Target, a RelE/ParE family toxin of a type II toxin-antitoxin system from Capnocytophaga canimorsus: MSRLVVWTRIAENELYNSLDYWMKHNKSSVYSNKVFSSVQANLKLLIKNPYLGSPFRYAGVRRFTIMKRFSLYYYFDDDYLYIVHFWDNSRDLENF

Starting binder, a 125-residue nanobody, numbered sequentially rather than by an antibody scheme: QVQLVESGGGSVQAGGSLRLSCAASGSISSFKIMGWFRQAPGKEREGVAALYVRFGEAYYANSVKGRFTVSLDNAKNTVYLQMNSLKPEDTALYYCAASKRLSLFDDFKSTVDYWGQGTQVTVSA

Folding the sequences together gives this model.
Amino acid sequence: MSRLVVWTRIAENELYNSLDYWMKHNKSSVYSNKVFSSVQANLKLLIKNPYLGSPFRYAGVRRFTIMKRFSLYYYFDDDYLYIVHFWDNSRDLENF
Amino acid sequence: QVQLVESGGGSVQAGGSLRLSCAASGSISSFKIMGWFRQAPGKEREGVAALYVRFGEAYYANSVKGRFTVSLDNAKNTVYLQMNSLKPEDTALYYCAASKRLSLFDDFKSTVDYWGQGTQVTVSA
């Protein structure tokens, strides 16, 4: 059976801040809704097969990239998938 | 503590429409998800529709897609369920639900913090 998804407060805030940024930047919620829908769809895949993400720095932490722009950082056990960060990689490129 | 009060249930013939309302007794700003469940006699309570409050993204059970619409009036702290093209199999007790935690639509039931008391919808053949 699939795992339950648990968002840390930090990861949830990072998601909403990113969605809010793109809504204000685009003056439209269309892209932000597309991002949110893509996050939901990919989490359905990850709860069934959490090894789809790549190992990342820390033992047990994995990274999964969505829409080639956003990264979910997570770890998991048999019952849960814990999202610990959501990162908007496109804004990192814009800030260098 | 927030209370959810449903209204708008009733009896209607197949093909008809009803609009359910769910008024929250306080601010809904802390909720991540609000939505609707239903329970027919002898069956488990099942998810019907959910709205992700901040950006208004809505999700629906396959059995109601294209017929039901969930919406929110933030100023009135009220969530609605517009039910069109009703079928006898839509007959059930309808519950409003809210969660303070973000979850997948399929997991919404397990994260509900507040349930309404329900409003009956009966659809005659």

The site lay on the target's helices, from Glu12 to Met23 and Ser29 to Ile47, and on strand residues Leu4, Val5 and Trp7. The binder met it with all three CDR loops. All structures and outcomes here were predicted by a model, and none was measured.

For this binder, D107F was predicted to hinder binding severely. Asp107, in CDR3, had rested against target Leu4. A phenyl ring might seem a good partner for leucine, but the mutant could not be docked reliably, perhaps because of the added bulk.

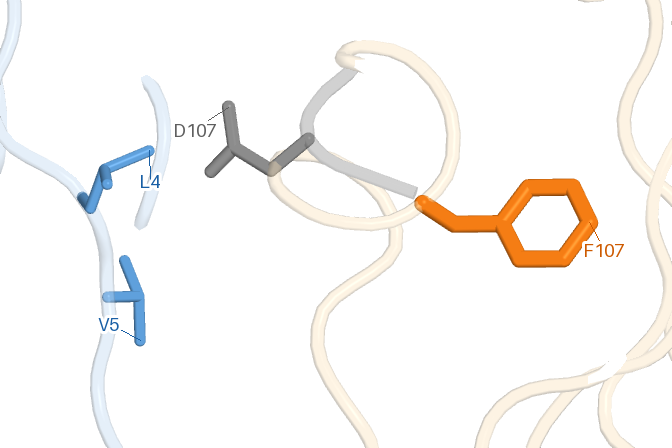
D107F overlaid on the earlier pose near Leu4 and Val5, with the old side chain gray, the new one orange and target residues blue. Dashes in these pictures mark polar contacts in a single prediction; the text follows the consensus of the predictions, so the two can differ.

If R54F was made, the model expected far poorer binding. Arg54, in CDR2, had lain against target Tyr16, and the mutant's position was uncertain. A rigid aromatic ring may have fitted less easily than arginine's flexible chain.

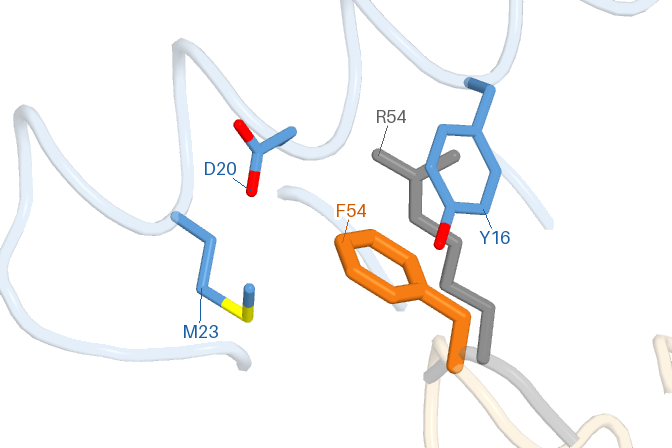
R54F with target Tyr16, Asp20 and Met23.

Predicted binding after Y52K was much weaker. Tyr52, in CDR2, had packed against target Phe36 and hydrogen-bonded to target Gln40. No dependable pose emerged with lysine, whose charge probably suited the nonpolar Phe36 surface poorly.

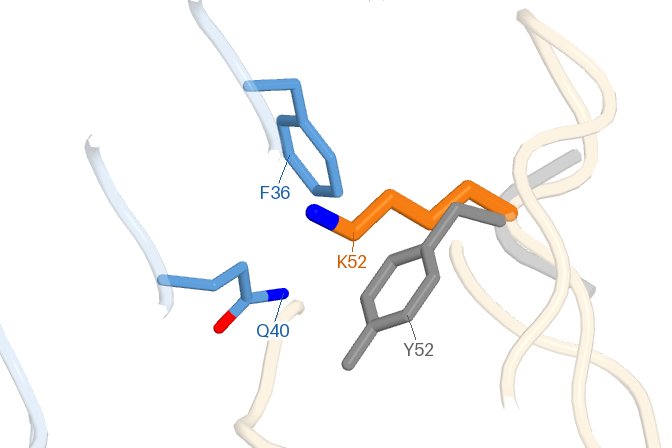
Y52K overlaid on the earlier pose, with target Phe36 and Gln40.

The computed effect of L104G was a large loss of binding. Leu104, in CDR3, had nestled among target Val5, Gln40 and Leu43, and the mutant had no trustworthy placement. Glycine presumably left this largely hydrophobic patch unfilled and loosened the loop.

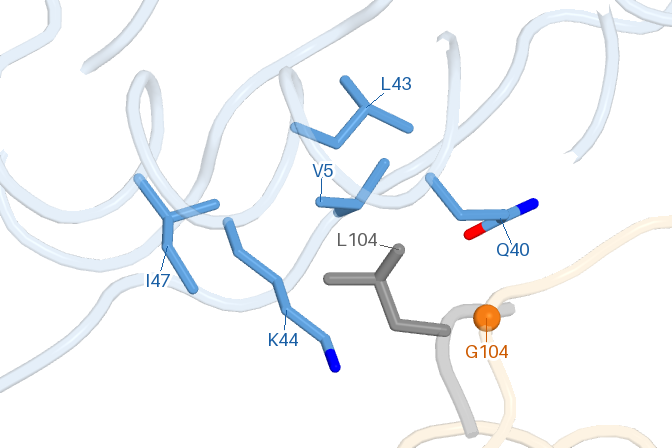
L104G with target Val5, Gln40, Leu43, Lys44 and Ile47.

With R54D in place, modelled binding was far weaker than for the current lead, still the starting design. Arginine's contact with target Tyr16 gave way to an unresolved pose. Aspartate offered little packing surface and may have been repelled by target Asp20.

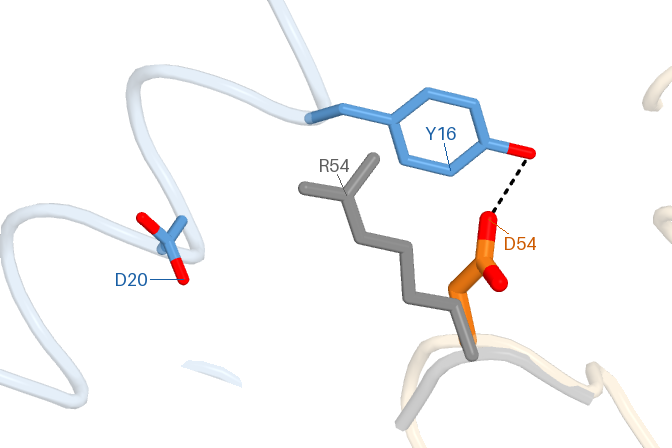
R54D with target Tyr16 and Asp20.

Applied to this binder, Y52S was predicted to be detrimental. The model could not place the mutant with confidence. Small, polar serine was probably a poor replacement for the ring that had covered target Phe36.

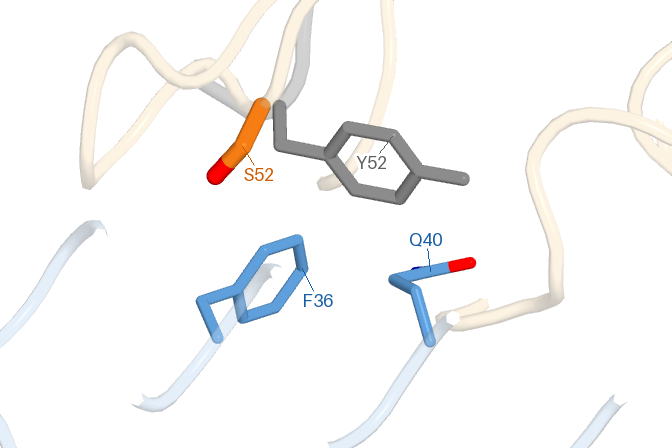
Y52S with target Phe36 and Gln40.

L102V was predicted to hinder binding. Leu102, in CDR3, had sat against target Trp7, Glu12 and Phe36, whereas the valine mutant lacked a convincing pose. Both residues are hydrophobic, so valine's shorter reach or its branching near the backbone was the likelier problem.

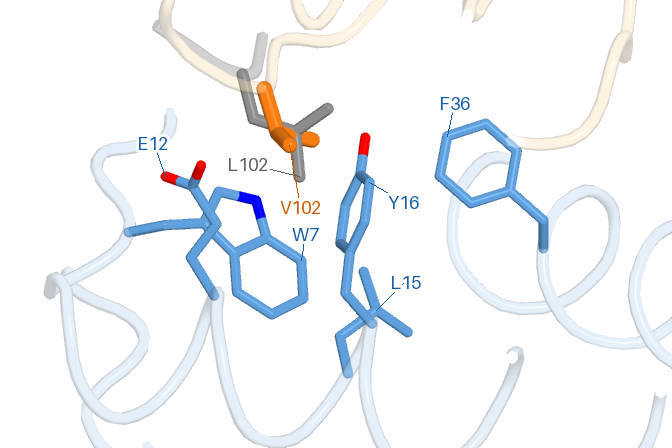
L102V with target Trp7, Glu12, Leu15, Tyr16 and Phe36.

If D107Y was made, binding was expected to be much poorer. The complex in which Asp107 touched target Leu4 was no longer predicted reliably. Together with the phenylalanine result, this suggested that large rings did not suit the position, with or without a hydroxyl.

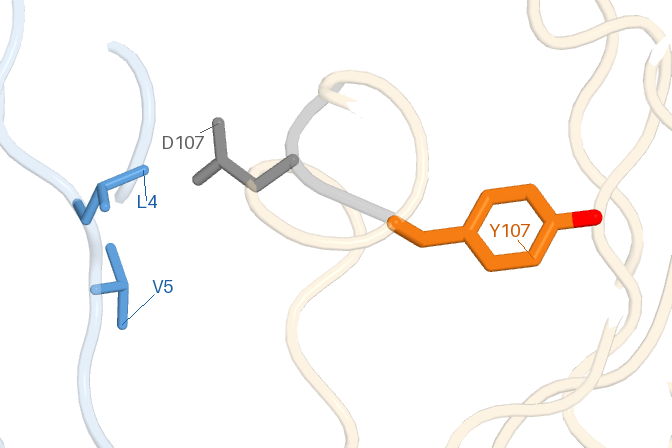
D107Y overlaid on the earlier pose, with target Leu4 and Val5.

Modelled binding after R54L was about the same. Leucine kept the contact with target Tyr16 and added Leu19, Asp20 and Met23. However, the pose shifted: binder Lys32 lost its salt bridge to target Glu12, Tyr52 lost its hydrogen bond, and binder Arg101 approached the like-charged target Arg9. Gains and losses may have cancelled, and arginine was retained.

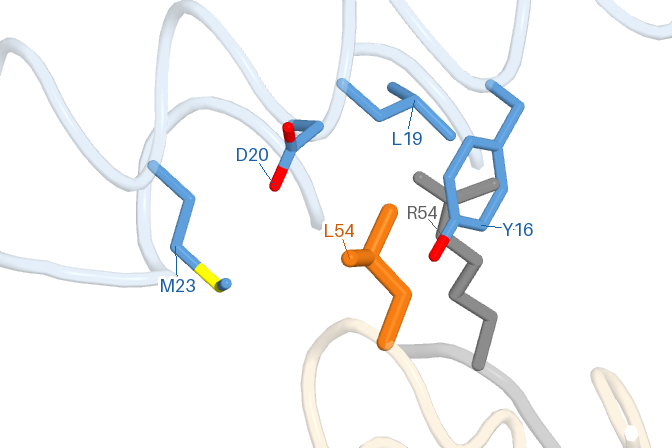
R54L with target Tyr16, Leu19, Asp20 and Met23.

The predicted effect of F55R was a sharp drop in binding. Phe55, in CDR2, had covered target Leu19, Asp20 and Met23, and the mutant had no well-supported pose. Although arginine could in principle pair with Asp20, the hydrophobic neighbours apparently favored a ring.

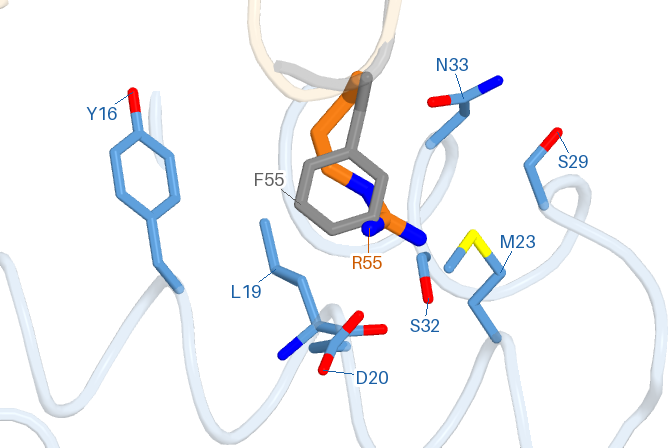
F55R overlaid on the earlier pose, with target Tyr16, Leu19, Asp20, Met23 and Asn33.

With F105L in place, predicted binding was far stronger, and this mutant became the current lead. Neither residue at this CDR3 position touched the target consistently, so direct contacts did not explain the gain. Elsewhere, binder Tyr52 packed against target Gln40 as binder Tyr59 left it, and binder Phe55 exchanged target Asp20 for Asn33 and Phe36. The smaller side chain may have let the loops settle differently.

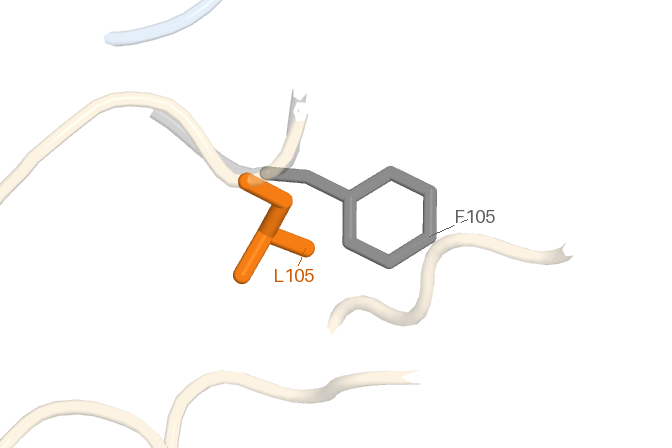
F105L, with no target residue near enough to be drawn.

Applied to the new lead, K32W was predicted to be highly detrimental. Lys32, in CDR1, had packed against target Glu12 and Tyr16 and formed a salt bridge with Glu12, despite lying near target Arg9. Tryptophan kept the packing but offered only a hydrogen bond to Glu12. A salt bridge between binder Arg54 and target Asp20 also disappeared, so lost charge pairing was a plausible cause.

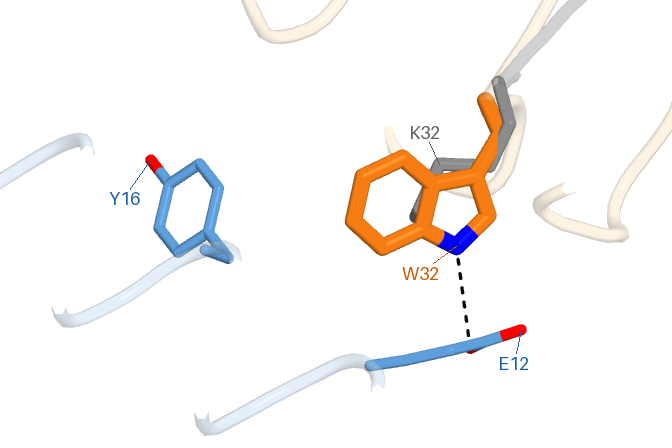
K32W with target Glu12 and Tyr16.

For this binder, F55Y was predicted to help binding, and it joined F105L in the current lead. The ring stayed against target Tyr16, Leu19 and Phe36, traded Met23 and Asn33 for Ser32, and gained a hydrogen bond to Asp20. The backbone of binder Gly56 also bonded to target Asn33. Tyrosine seemed to suit a hydrophobic patch with an acidic rim.

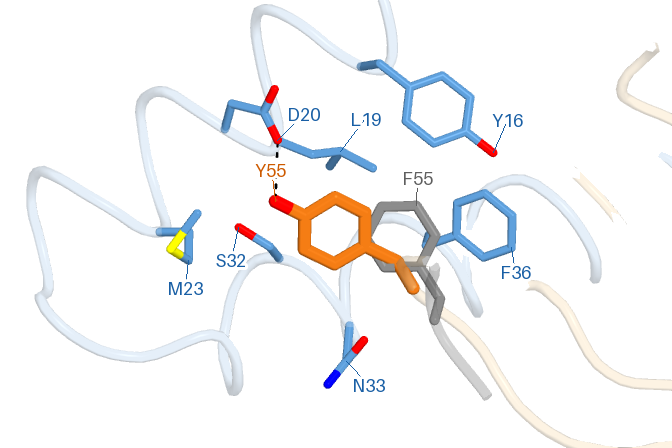
F55Y with target Tyr16, Leu19, Asp20, Ser32, Asn33 and Phe36.

If Y52D was made, the model expected far poorer binding. Tyr52 had been packing against target Phe36 and Gln40 and hydrogen-bonding to the latter, while the mutant could not be positioned reliably. Like lysine, aspartate probably paid a price for bringing charge to this surface.

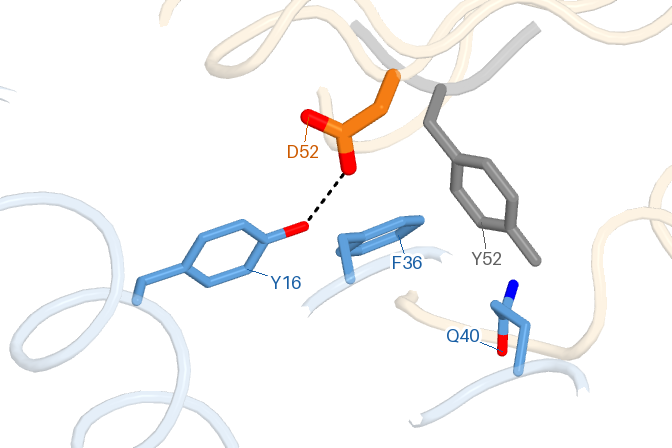
Y52D with target Tyr16, Phe36 and Gln40.

Computed binding after K100S was essentially unchanged, and the substitution was not kept. Both lysine and serine at this CDR3 position only grazed target Glu12, suggesting that the charge contributed little.

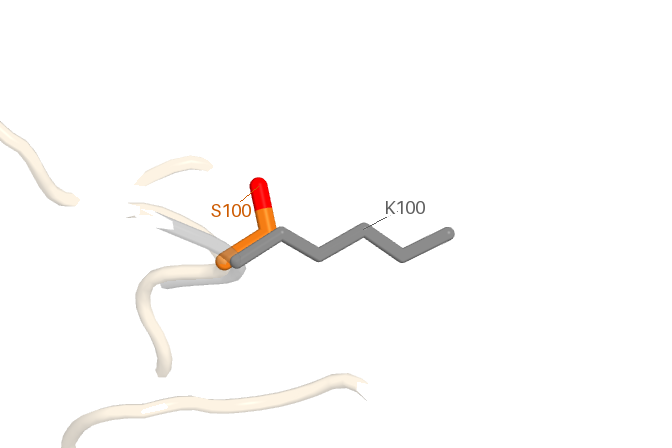
K100S, with no target residue within drawing range.

The predicted effect of D106E left binding comparable to that of the current lead, which kept Asp106. Either acid at this CDR3 position made only marginal contact with target Lys44, so the extra length brought no evident benefit.

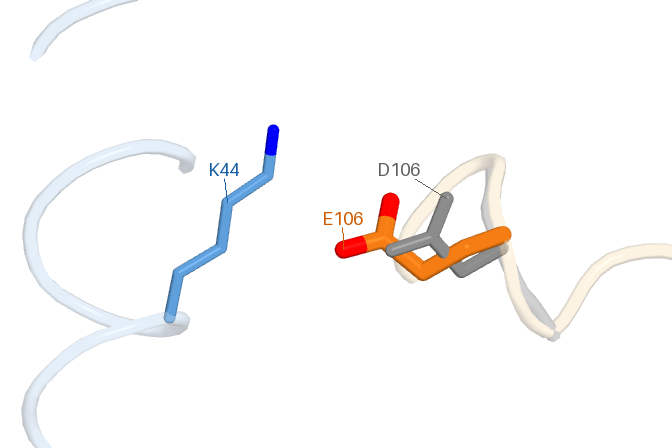
D106E with target Lys44.

With Y52N in place, modelled binding was much weaker than for the current lead. Asparagine still touched target Phe36 and hydrogen-bonded to target Tyr16, but gave up Gln40. Binder Tyr55 gained hydrogen bonds while leaving target Phe36, and binder Gly56 lost its bond to target Asn33. The new polar contacts apparently did not make up for the rearrangement.

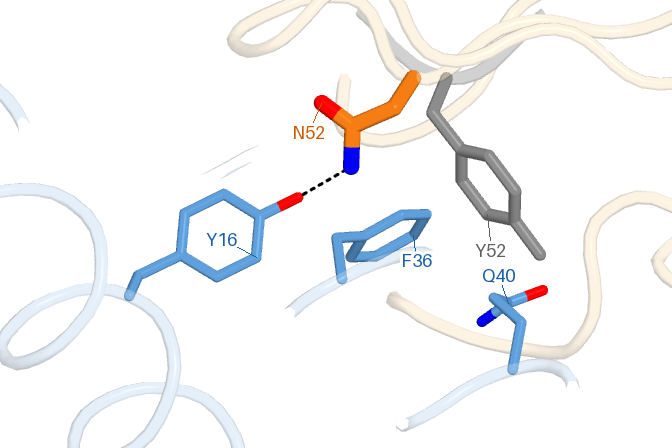
Y52N with target Tyr16, Phe36 and Gln40.

Applied to the current lead, Y52P was predicted to be beneficial, and it was carried forward. Proline kept the packing against target Phe36 and lost Gln40, which instead bonded to the backbone of binder Ser103. Binder Leu104 gained target Leu43 and binder Tyr55 moved from target Phe36 to Ser29, while binder Asp107 left target Leu4. Unlike the other replacements at position 52, proline was nonpolar and constrained the backbone, and either property may have helped.

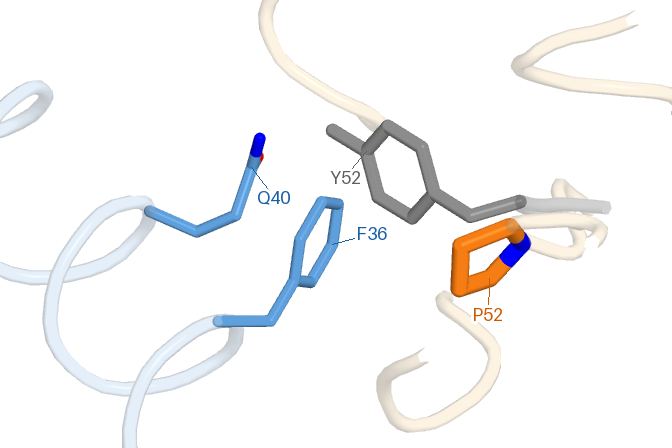
Y52P with target Phe36 and Gln40.

The best design combined F105L, F55Y and Y52P. It was predicted to bind far better than the start, with a confidently modelled interface.

Final sequence: QVQLVESGGGSVQAGGSLRLSCAASGSISSFKIMGWFRQAPGKEREGVAALPVRYGEAYYANSVKGRFTVSLDNAKNTVYLQMNSLKPEDTALYYCAASKRLSLLDDFKSTVDYWGQGTQVTVSA

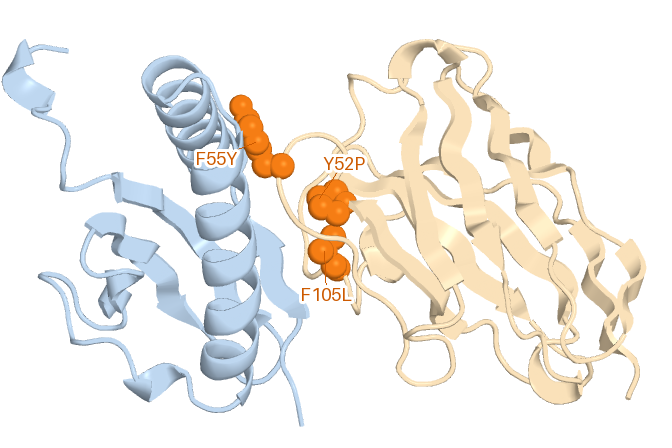
The whole final complex, with the target pale blue, the binder pale orange and the side chains changed by Y52P, F55Y and F105L as orange spheres.

Overall, the predictions favored hydrophobic packing edged with polar contacts. CDR3 did best with Leu102 against target Trp7 and Phe36, and Leu104 against target Val5 and Leu43. Leucine was much preferred to phenylalanine at binder position 105, and in the final model its backbone, like that of Ser103, hydrogen-bonded to target Gln40. Binder Asp106 formed a salt bridge with target Lys44 there.

In CDR2, the predictions favored proline, or failing that tyrosine, at position 52 against target Phe36. Position 55 called for a ring over target Leu19 and Met23, preferably tyrosine, which could bond to target Asp20. Binder Arg54 lay against target Tyr16 and paired with Asp20, though leucine was tolerated. In CDR1, Lys32 was favored beside target Glu12.

The binder substitutions to avoid, by these predictions, were smaller residues at 102 or 104, charged or small polar residues at 52, phenylalanine or aspartate at 54, arginine at 55, tryptophan at 32, and phenylalanine or tyrosine at 107.